# Side-chain swaps in a nanobody against 6-carboxy-5,6,7,8-tetrahydropterin synthase

The target was 6-carboxy-5,6,7,8-tetrahydropterin synthase.

Target sequence: MICLKEFDFDAAHFLPNYNGKCEHLHGHTYKLVVKVEGTPDHEGMVLDFVRFKNLVKELVVSKLDHAFINDILPQPSAENIAVWVWQQLETPLHGPNYHLFEVEVWETKTSGIIYRGETC

Starting nanobody, numbered sequentially along the chain: EVQLQASGGGLVQAGGSLRLSCAASGSTDKIKLTAWYRQSPGKERELVAKSFRTYRKYADSVKGRFTISNDAAKNTVDLQMNSLKPEDTAVYYCNAQVLDSSRSSFRVYEVWGQGTQVTVSS

A model of the two together, with the target as the first chain:
């Protein structure tokens, strides 16, 4: 069973080592989707949505919103942002009945990265 | 509210040197990137050099001859131009890319200085 929450944040970046694309500072309204997989507990919940929201806001959204992402990541592609988000959330979103399943980072309505914790 | 003032252009013989300076004023703490561009007659404006912290990027035509540098005490971004060639003749413009972020607003914009003429005679 999948429990999910969506978040928006505004951030700016540029890709200093990228050849010819995104050389200029530009901003996005990012969409973040976080998915937790698990089984309902004795109260019938995989994870309480208020606790879920507060963890993601505290650990991720509060740090990215209104940020210059190059201060956090030297190469702030949507791929690298997704991996960074996973790293912040993997342990906090792990419990007896649930675990982090997926992170999605969308730069636009049509361009996004889906990350499921795979190692390269 | 970021403003840029470019200076240091002039006439120089081929092989000579010039130093351009770009003074920033206003909300200079909001500047994230600085750059120098140039435009020759009949051509589009092109990037000459870009600066972000320790990261530097140069156009291939100026690598090894031009150096971009910052002076935080003076809020200036300089372009040292050595071994000048007639093809370096252009109007040079400084540029800043700004993030103005507050609790109620989020703006990304560019600011351009006025051009300064560099003429390299053969």
């Amino acid at each position: 069973m999948i429990c999910l929450k969506e978040f928006d944040f505004d951030a700016a970046h540029f890709l200093p080592n990228y050849n010819g694309k995104c050389e200029h500072l530009h901003g996005h309204t990012y969409k973040l989707v976080v998915k937790v997989e698990g089984t309902p507990d004795h109260e019938g919940m995989v994870l309480d949505f208020v606790r879920f929201k507060n963890l993601v806001k505290e650990l991720v959204v509060s740090k990215l919103d209104h940020a210059f992402i190059n201060d956090i990541l030297p190469q702030p592609s949507a791929e690298n942002i997704a991996v960074w988000v996973w790293q912040q959330l993997e342990t906090p979103l792990h419990g007896p009945n649930y675990h982090l399943f997926e992170v999605e980072v969308w730069e636009t309505k049509t361009s996004g990265i889906i990350y499921r914790g795979e190692t390269c | 509210e970021v403003q840029l003032q470019a200076s240091g252009g002039g006439l120089v013989q081929a092989g000579g040197s010039l130093r351009l300076s770009c003074a920033a004023s206003g909300s200079t703490d909001k500047i994230k990137l600085t750059a120098w561009y140039r435009q020759s007659p009949g051509k589009e404006r092109e990037l000459v050099a870009k600066s972000f912290r320790t990261y530097r990027k140069y156009a291939d035509s100026v690598k090894g001859r031009f150096t971009i540098s910052n002076d935080a005490a003076k809020n200036t971004v300089d372009l040292q131009m050595n071994s000048l060639k007639p093809e370096d003749t252009a109007v040079y413009y400084c540029n800043a890319q700004v993030l103005d972020s507050s609790r109620s607003s989020f703006r990304v914009y560019e600011v351009w200085g006025q051009g300064t003429q560099v003429t390299v005679s053969s």

All structures and binding outcomes here were computed, and none was measured.

## CDR3 and CDR2 along target H66 to D71

The first candidate carried R103S in the binder's CDR3 loop, where the arginine only grazed target H66. As a variant of the starting design, it was predicted to be about as effective a binder, so the start remained the baseline, the best design so far. Serine also just brushed H66, suggesting that the long, charged side chain had contributed little.

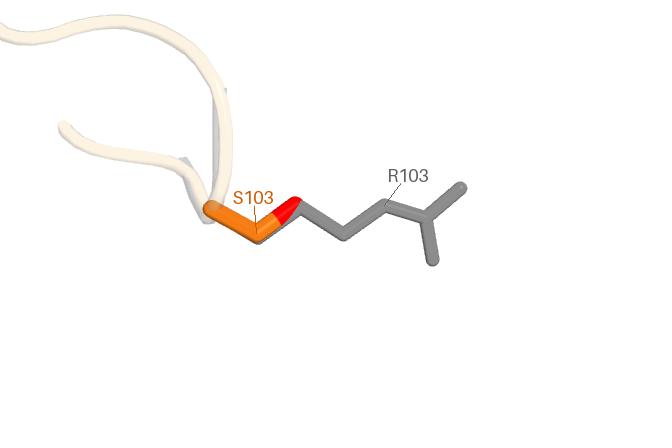
R103S, with the old side chain gray and the new one orange; target residues, blue in other close-ups, are too distant to appear. Each close-up shows one of several predicted models, with close polar atoms joined by dashes; the text goes by what most predictions agree on, which may be fewer bonds.

Next came R53K in CDR2, where the arginine formed a salt bridge with target D71. The modeled swap appeared to leave binding essentially unaffected and was not kept. Lysine made the same bridge, so either positive side chain seemed adequate in this setting.

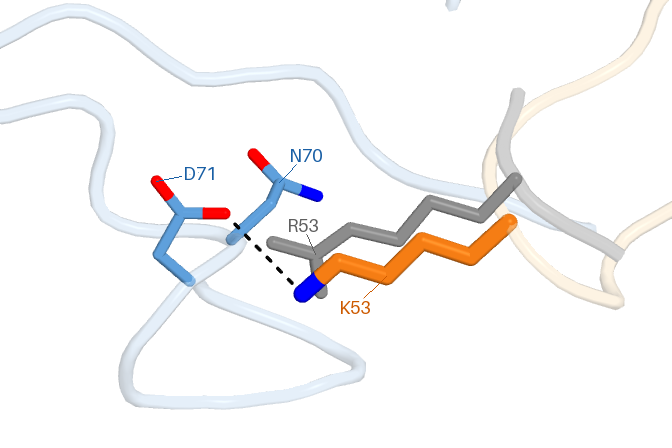
R53K beside target N70 and D71.

Two CDR3 swaps followed together, L99F and S105T. Binder L99 rested against target A12 and F68, while S105 scarcely reached H66. This variant was a stronger predicted binder and became the baseline, carrying both swaps forward.

F99 retained the leucine's partners and added target H66 and A67, whereas T105 stayed peripheral. Elsewhere, binder R53 gained a hydrogen bond to the N70 backbone, F106 traded H66 for G27, and V108 lost H26. The larger aromatic ring plausibly filled the surface better, although neither swap was tested alone.

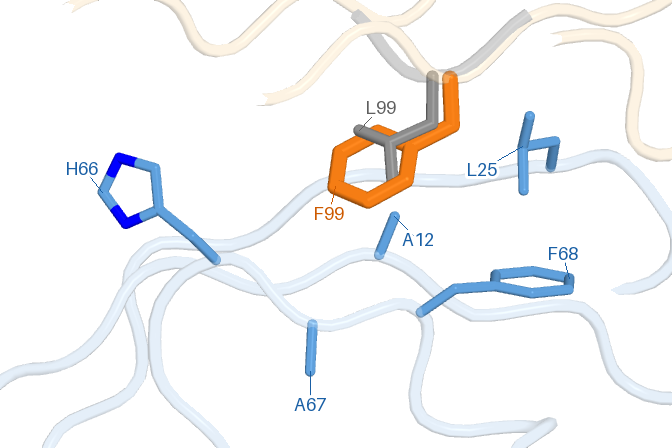
L99F among target A12, L25, H66, A67 and F68.

## CDR3 across target L25, D10 and H66

V108Q replaced a CDR3 valine that lay against target L25. With this swap, affinity was expected to fall sharply, and the baseline stood. No reliable binding arrangement emerged, so there were no new contacts to interpret. A longer, polar side chain may have been poorly suited to a close nonpolar contact with leucine.

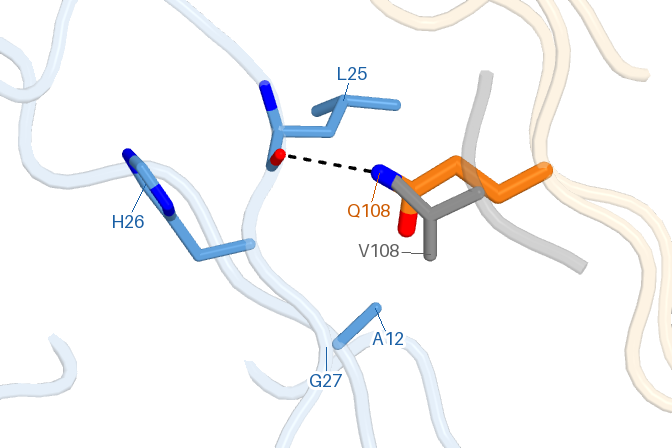
V108Q with target A12, L25, H26 and G27.

F106Q removed a CDR3 ring that covered target D10, A11 and G27. As a variant of the baseline, this candidate was computed to be a far weaker binder and was discarded. Glutamine found no lasting partner, and binder S101 and S102 lost their hydrogen bonds to target H66, although R107 gained a salt bridge to D10. The ring probably helped seat the surrounding loop, a job that a flexible amide would do poorly.

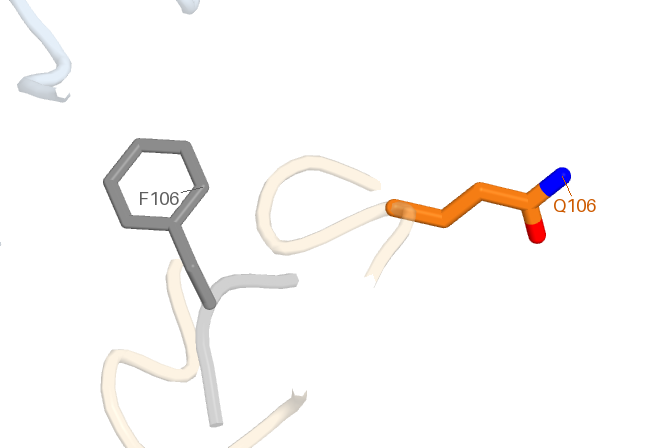
F106Q, with the old binder laid onto the new pose and no target residue near enough to draw.

S101R enlarged a CDR3 serine that hydrogen-bonded to the backbone of target H66. In the model, the swap appeared to impair binding, so serine stayed. Arginine preserved that bond and leaned against H66, as did binder F106, while the backbone bond from neighboring S102 disappeared. The extra bulk may have strained the turn, but the contacts did not establish a cause.

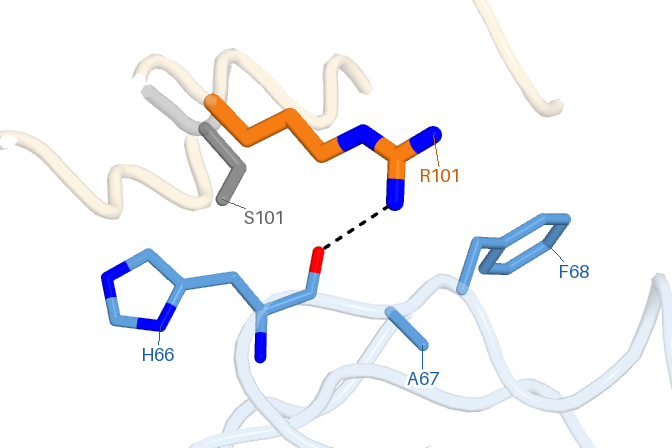
S101R beside target H66, A67 and F68.

## The aromatic surface at target F14 and F68, and its rim

F52W and Y55W enlarged two CDR2 rings at once. Binder F52 touched target F14, F68 and N70, while Y55 lay along F14, P16 and N17 and hydrogen-bonded to the N17 backbone. The variant was little different from the baseline in predicted binding and was not adopted.

W52 additionally reached target P16 and P74, but W55 held only F14 and P16. Binder V108 regained H26, and R53 lost its bond to N70. Wider packing may have offset the lost hydrogen bonds, though the paired swaps could not be separated.

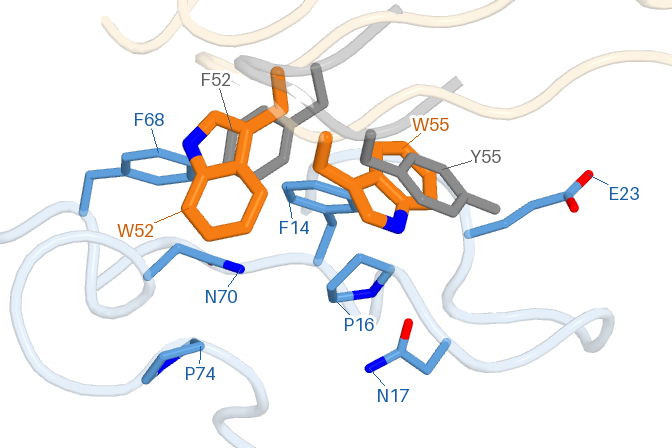
F52W and Y55W against target F14, P16, N17, E23, F68, N70 and P74.

Back in CDR3, S102H changed a residue whose backbone hydrogen-bonded to target H66. Affinity was predicted to fall with histidine there, and the swap was dropped. H102 made only glancing contact with H66, without the bond. A side chain can influence a loop's shape even when the backbone makes the contact, and this turn may have favored small residues.

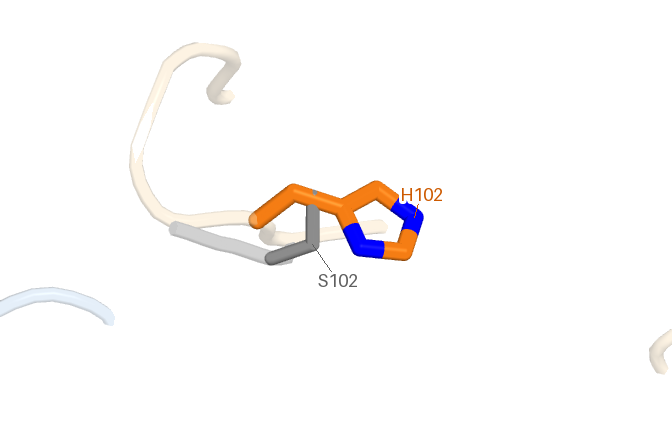
S102H, with no target residue close enough to be shown.

Another candidate combined R53S in CDR2 with F99N in CDR3. Binder R53 bridged to target D71 and both touched and hydrogen-bonded to N70; F99 covered A12, H66, A67 and F68. Relative to the baseline, this was a much weaker predicted binder and was rejected. It could not be placed on the target with confidence. Losing a charge pair and an aromatic surface together probably removed too much support, with each swap's share unknown.

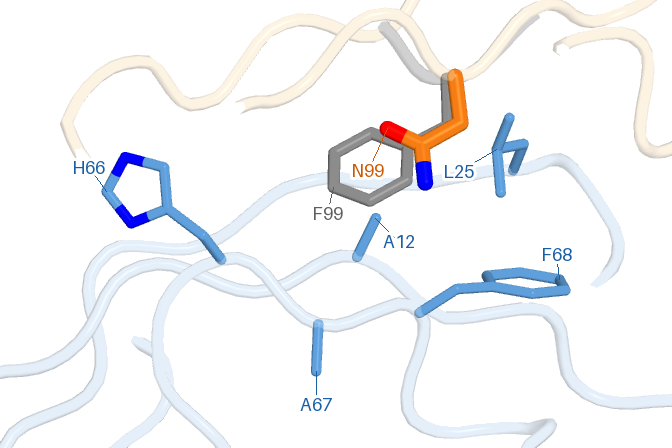
F99N laid onto the earlier design's pose, near target A12, L25, H66, A67 and F68.

## CDR2 between target E23 and D71

K50F replaced a CDR2 lysine that only skimmed target F14 and E23 in the baseline. When modeled, it appeared to impair binding severely, so lysine remained. The nanobody adopted a different pose, with F50 against target L25 and F68. The ring may have fitted the original arrangement badly, or the charge may have mattered near acidic E23. Light contact did not mean that a position was free to change.

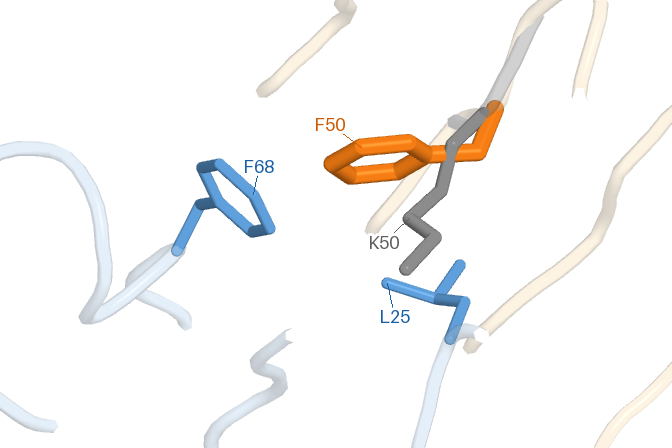
K50F near target L25 and F68, with the old binder laid onto the new pose.

R53F put a ring in place of the CDR2 arginine that engaged target N70 and D71. This variant was weaker than the baseline in computed binding and was set aside. Phenylalanine hardly reached either residue; in CDR3, F106 gained contact with target H66 and S102 lost its bond there. The likely cost was the missing salt bridge and N70 hydrogen bond, neither of which a hydrocarbon ring could supply.

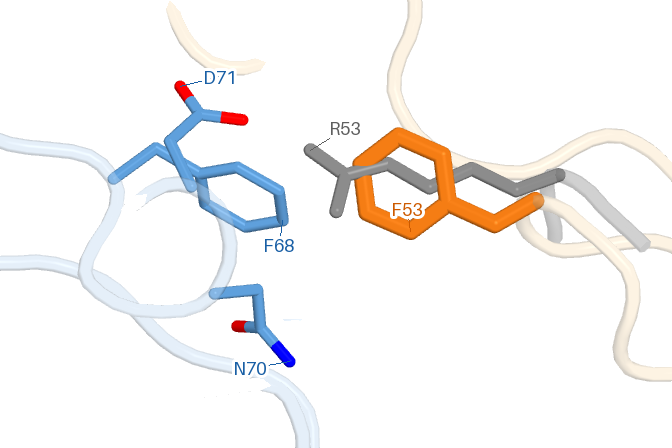
R53F beside target F68, N70 and D71.

## The loops surrounding target L25 and F14

L33Y in CDR1 arrived with V108G in CDR3. Both original residues pressed against target L25, and binder L33 also met F14. With this pair, expected affinity dropped steeply, and neither swap was retained. The prediction gave no trustworthy pose. Tyrosine may have crowded its site, glycine may have removed packing and loosened CDR3, or both may have contributed.

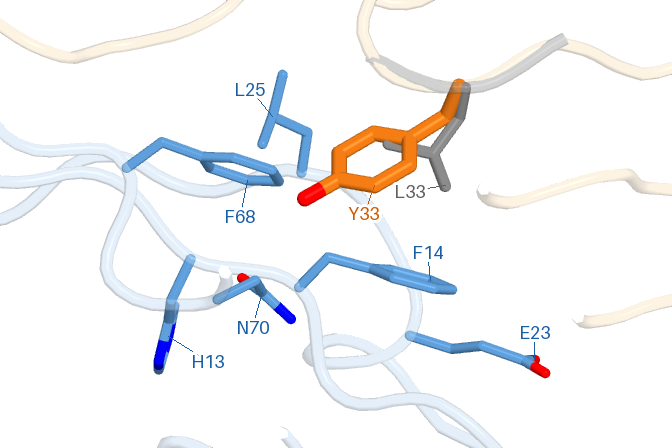
L33Y laid onto the earlier design's pose, among target H13, F14, E23, L25, F68 and N70.

R53K was then paired with V108T, altering the arginine at target N70 and D71 and the valine at L25. Compared with the baseline, the candidate was a weaker binder in the prediction and was not kept.

Lysine held the D71 bridge but lost N70, while threonine still touched L25. Binder F106 again gained H66 as S102 lost its bond. Threonine's hydroxyl may have suited the leucine poorly. However, the earlier neutral R53K result came before arginine had acquired its N70 bond, so either swap could have been responsible.

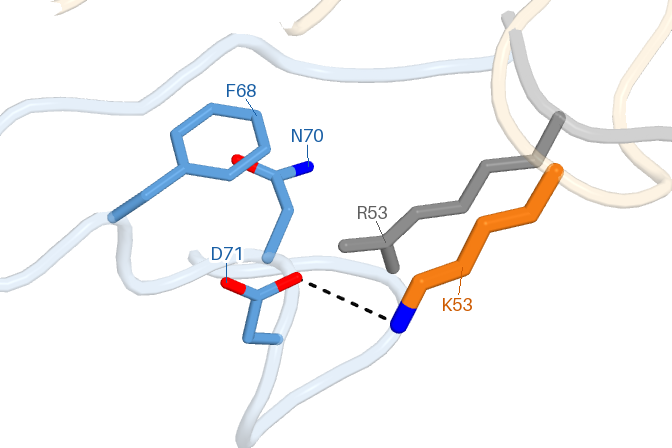
R53K near target F68, N70 and D71.

L33I moved the branch point of the CDR1 side chain lying against target F14 and L25. The modeled swap appeared to enhance binding, and this candidate became the baseline. Isoleucine kept the same partners, perhaps with a snugger fit, though the contacts alone did not explain the gain. Here too, binder F106 gained H66 and S102 lost its bond, so that exchange was not in itself a sign of a poorer design.

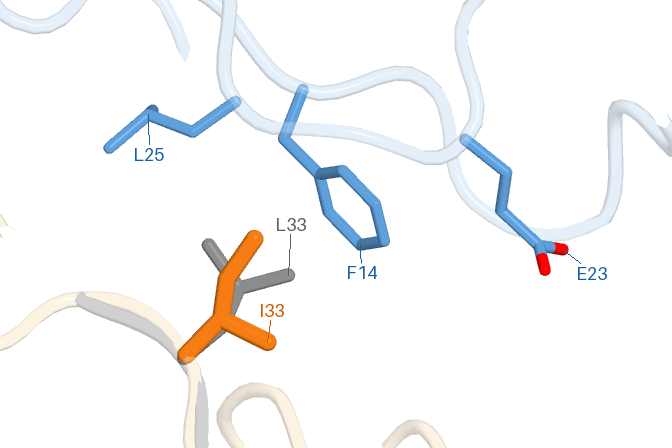
L33I with target F14, E23 and L25.

F52Y and F106V were tried together on this baseline. In CDR2, F52 contacted target F14, F68 and N70; in CDR3, F106 covered D10, A11, G27 and H66. The variant was a far weaker predicted binder and was discarded.

Y52 kept its packing and added hydrogen bonds to target D71 and the N70 backbone. V106 lost G27 but bonded to D10 through its own backbone. Binder K32 gained a salt bridge to D71, and the R103 and S104 backbones bonded to H66. Against that, K32 and I33 both left target L25, and R53 lost its N70 bond. The new polar contacts apparently could not replace the lost packing, though neither swap could be blamed alone.

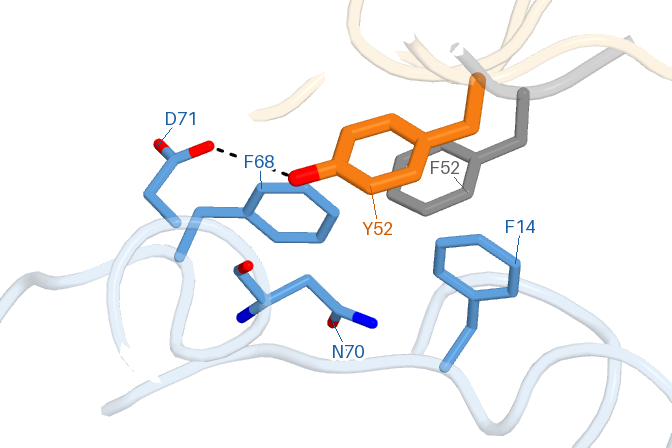
F52Y among target F14, F68, N70 and D71.

## The whole interface

The best design carried L33I, L99F and S105T. It was predicted to bind far better than the start, with moderate confidence in the modeled interface.

Final sequence: EVQLQASGGGLVQAGGSLRLSCAASGSTDKIKITAWYRQSPGKERELVAKSFRTYRKYADSVKGRFTISNDAAKNTVDLQMNSLKPEDTAVYYCNAQVFDSSRSTFRVYEVWGQGTQVTVSS

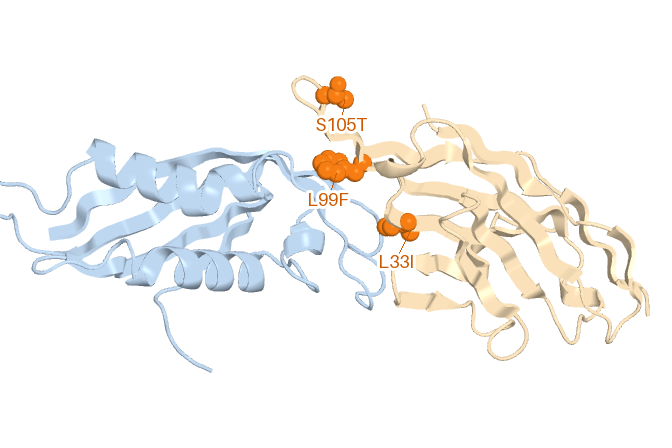
The final complex, with the target pale blue, the binder pale orange and side chains that differ from the start as orange spheres.

The predictions favored well-fitted nonpolar packing. That meant phenylalanine at binder position 99 against target A12 and H66 to F68, and another at 106 over D10, A11 and G27. Around target L25, they favored compact, branched side chains, with isoleucine at binder 33 and valine at 108. Aromatic residues at binder 52 and 55 covered target F14, with no net benefit from enlarging both.

Around that packing, the preferred binder kept a positive residue at 53 for target D71, with arginine also reaching N70, along with lysine at 50 and small serines at 101 and 102. The predictions argued against phenylalanine at 50 or 53, bulk at 101 or 102, and polar replacements at 99, 106 or 108. They also cautioned against accepting extra hydrogen bonds at the expense of packing around target L25.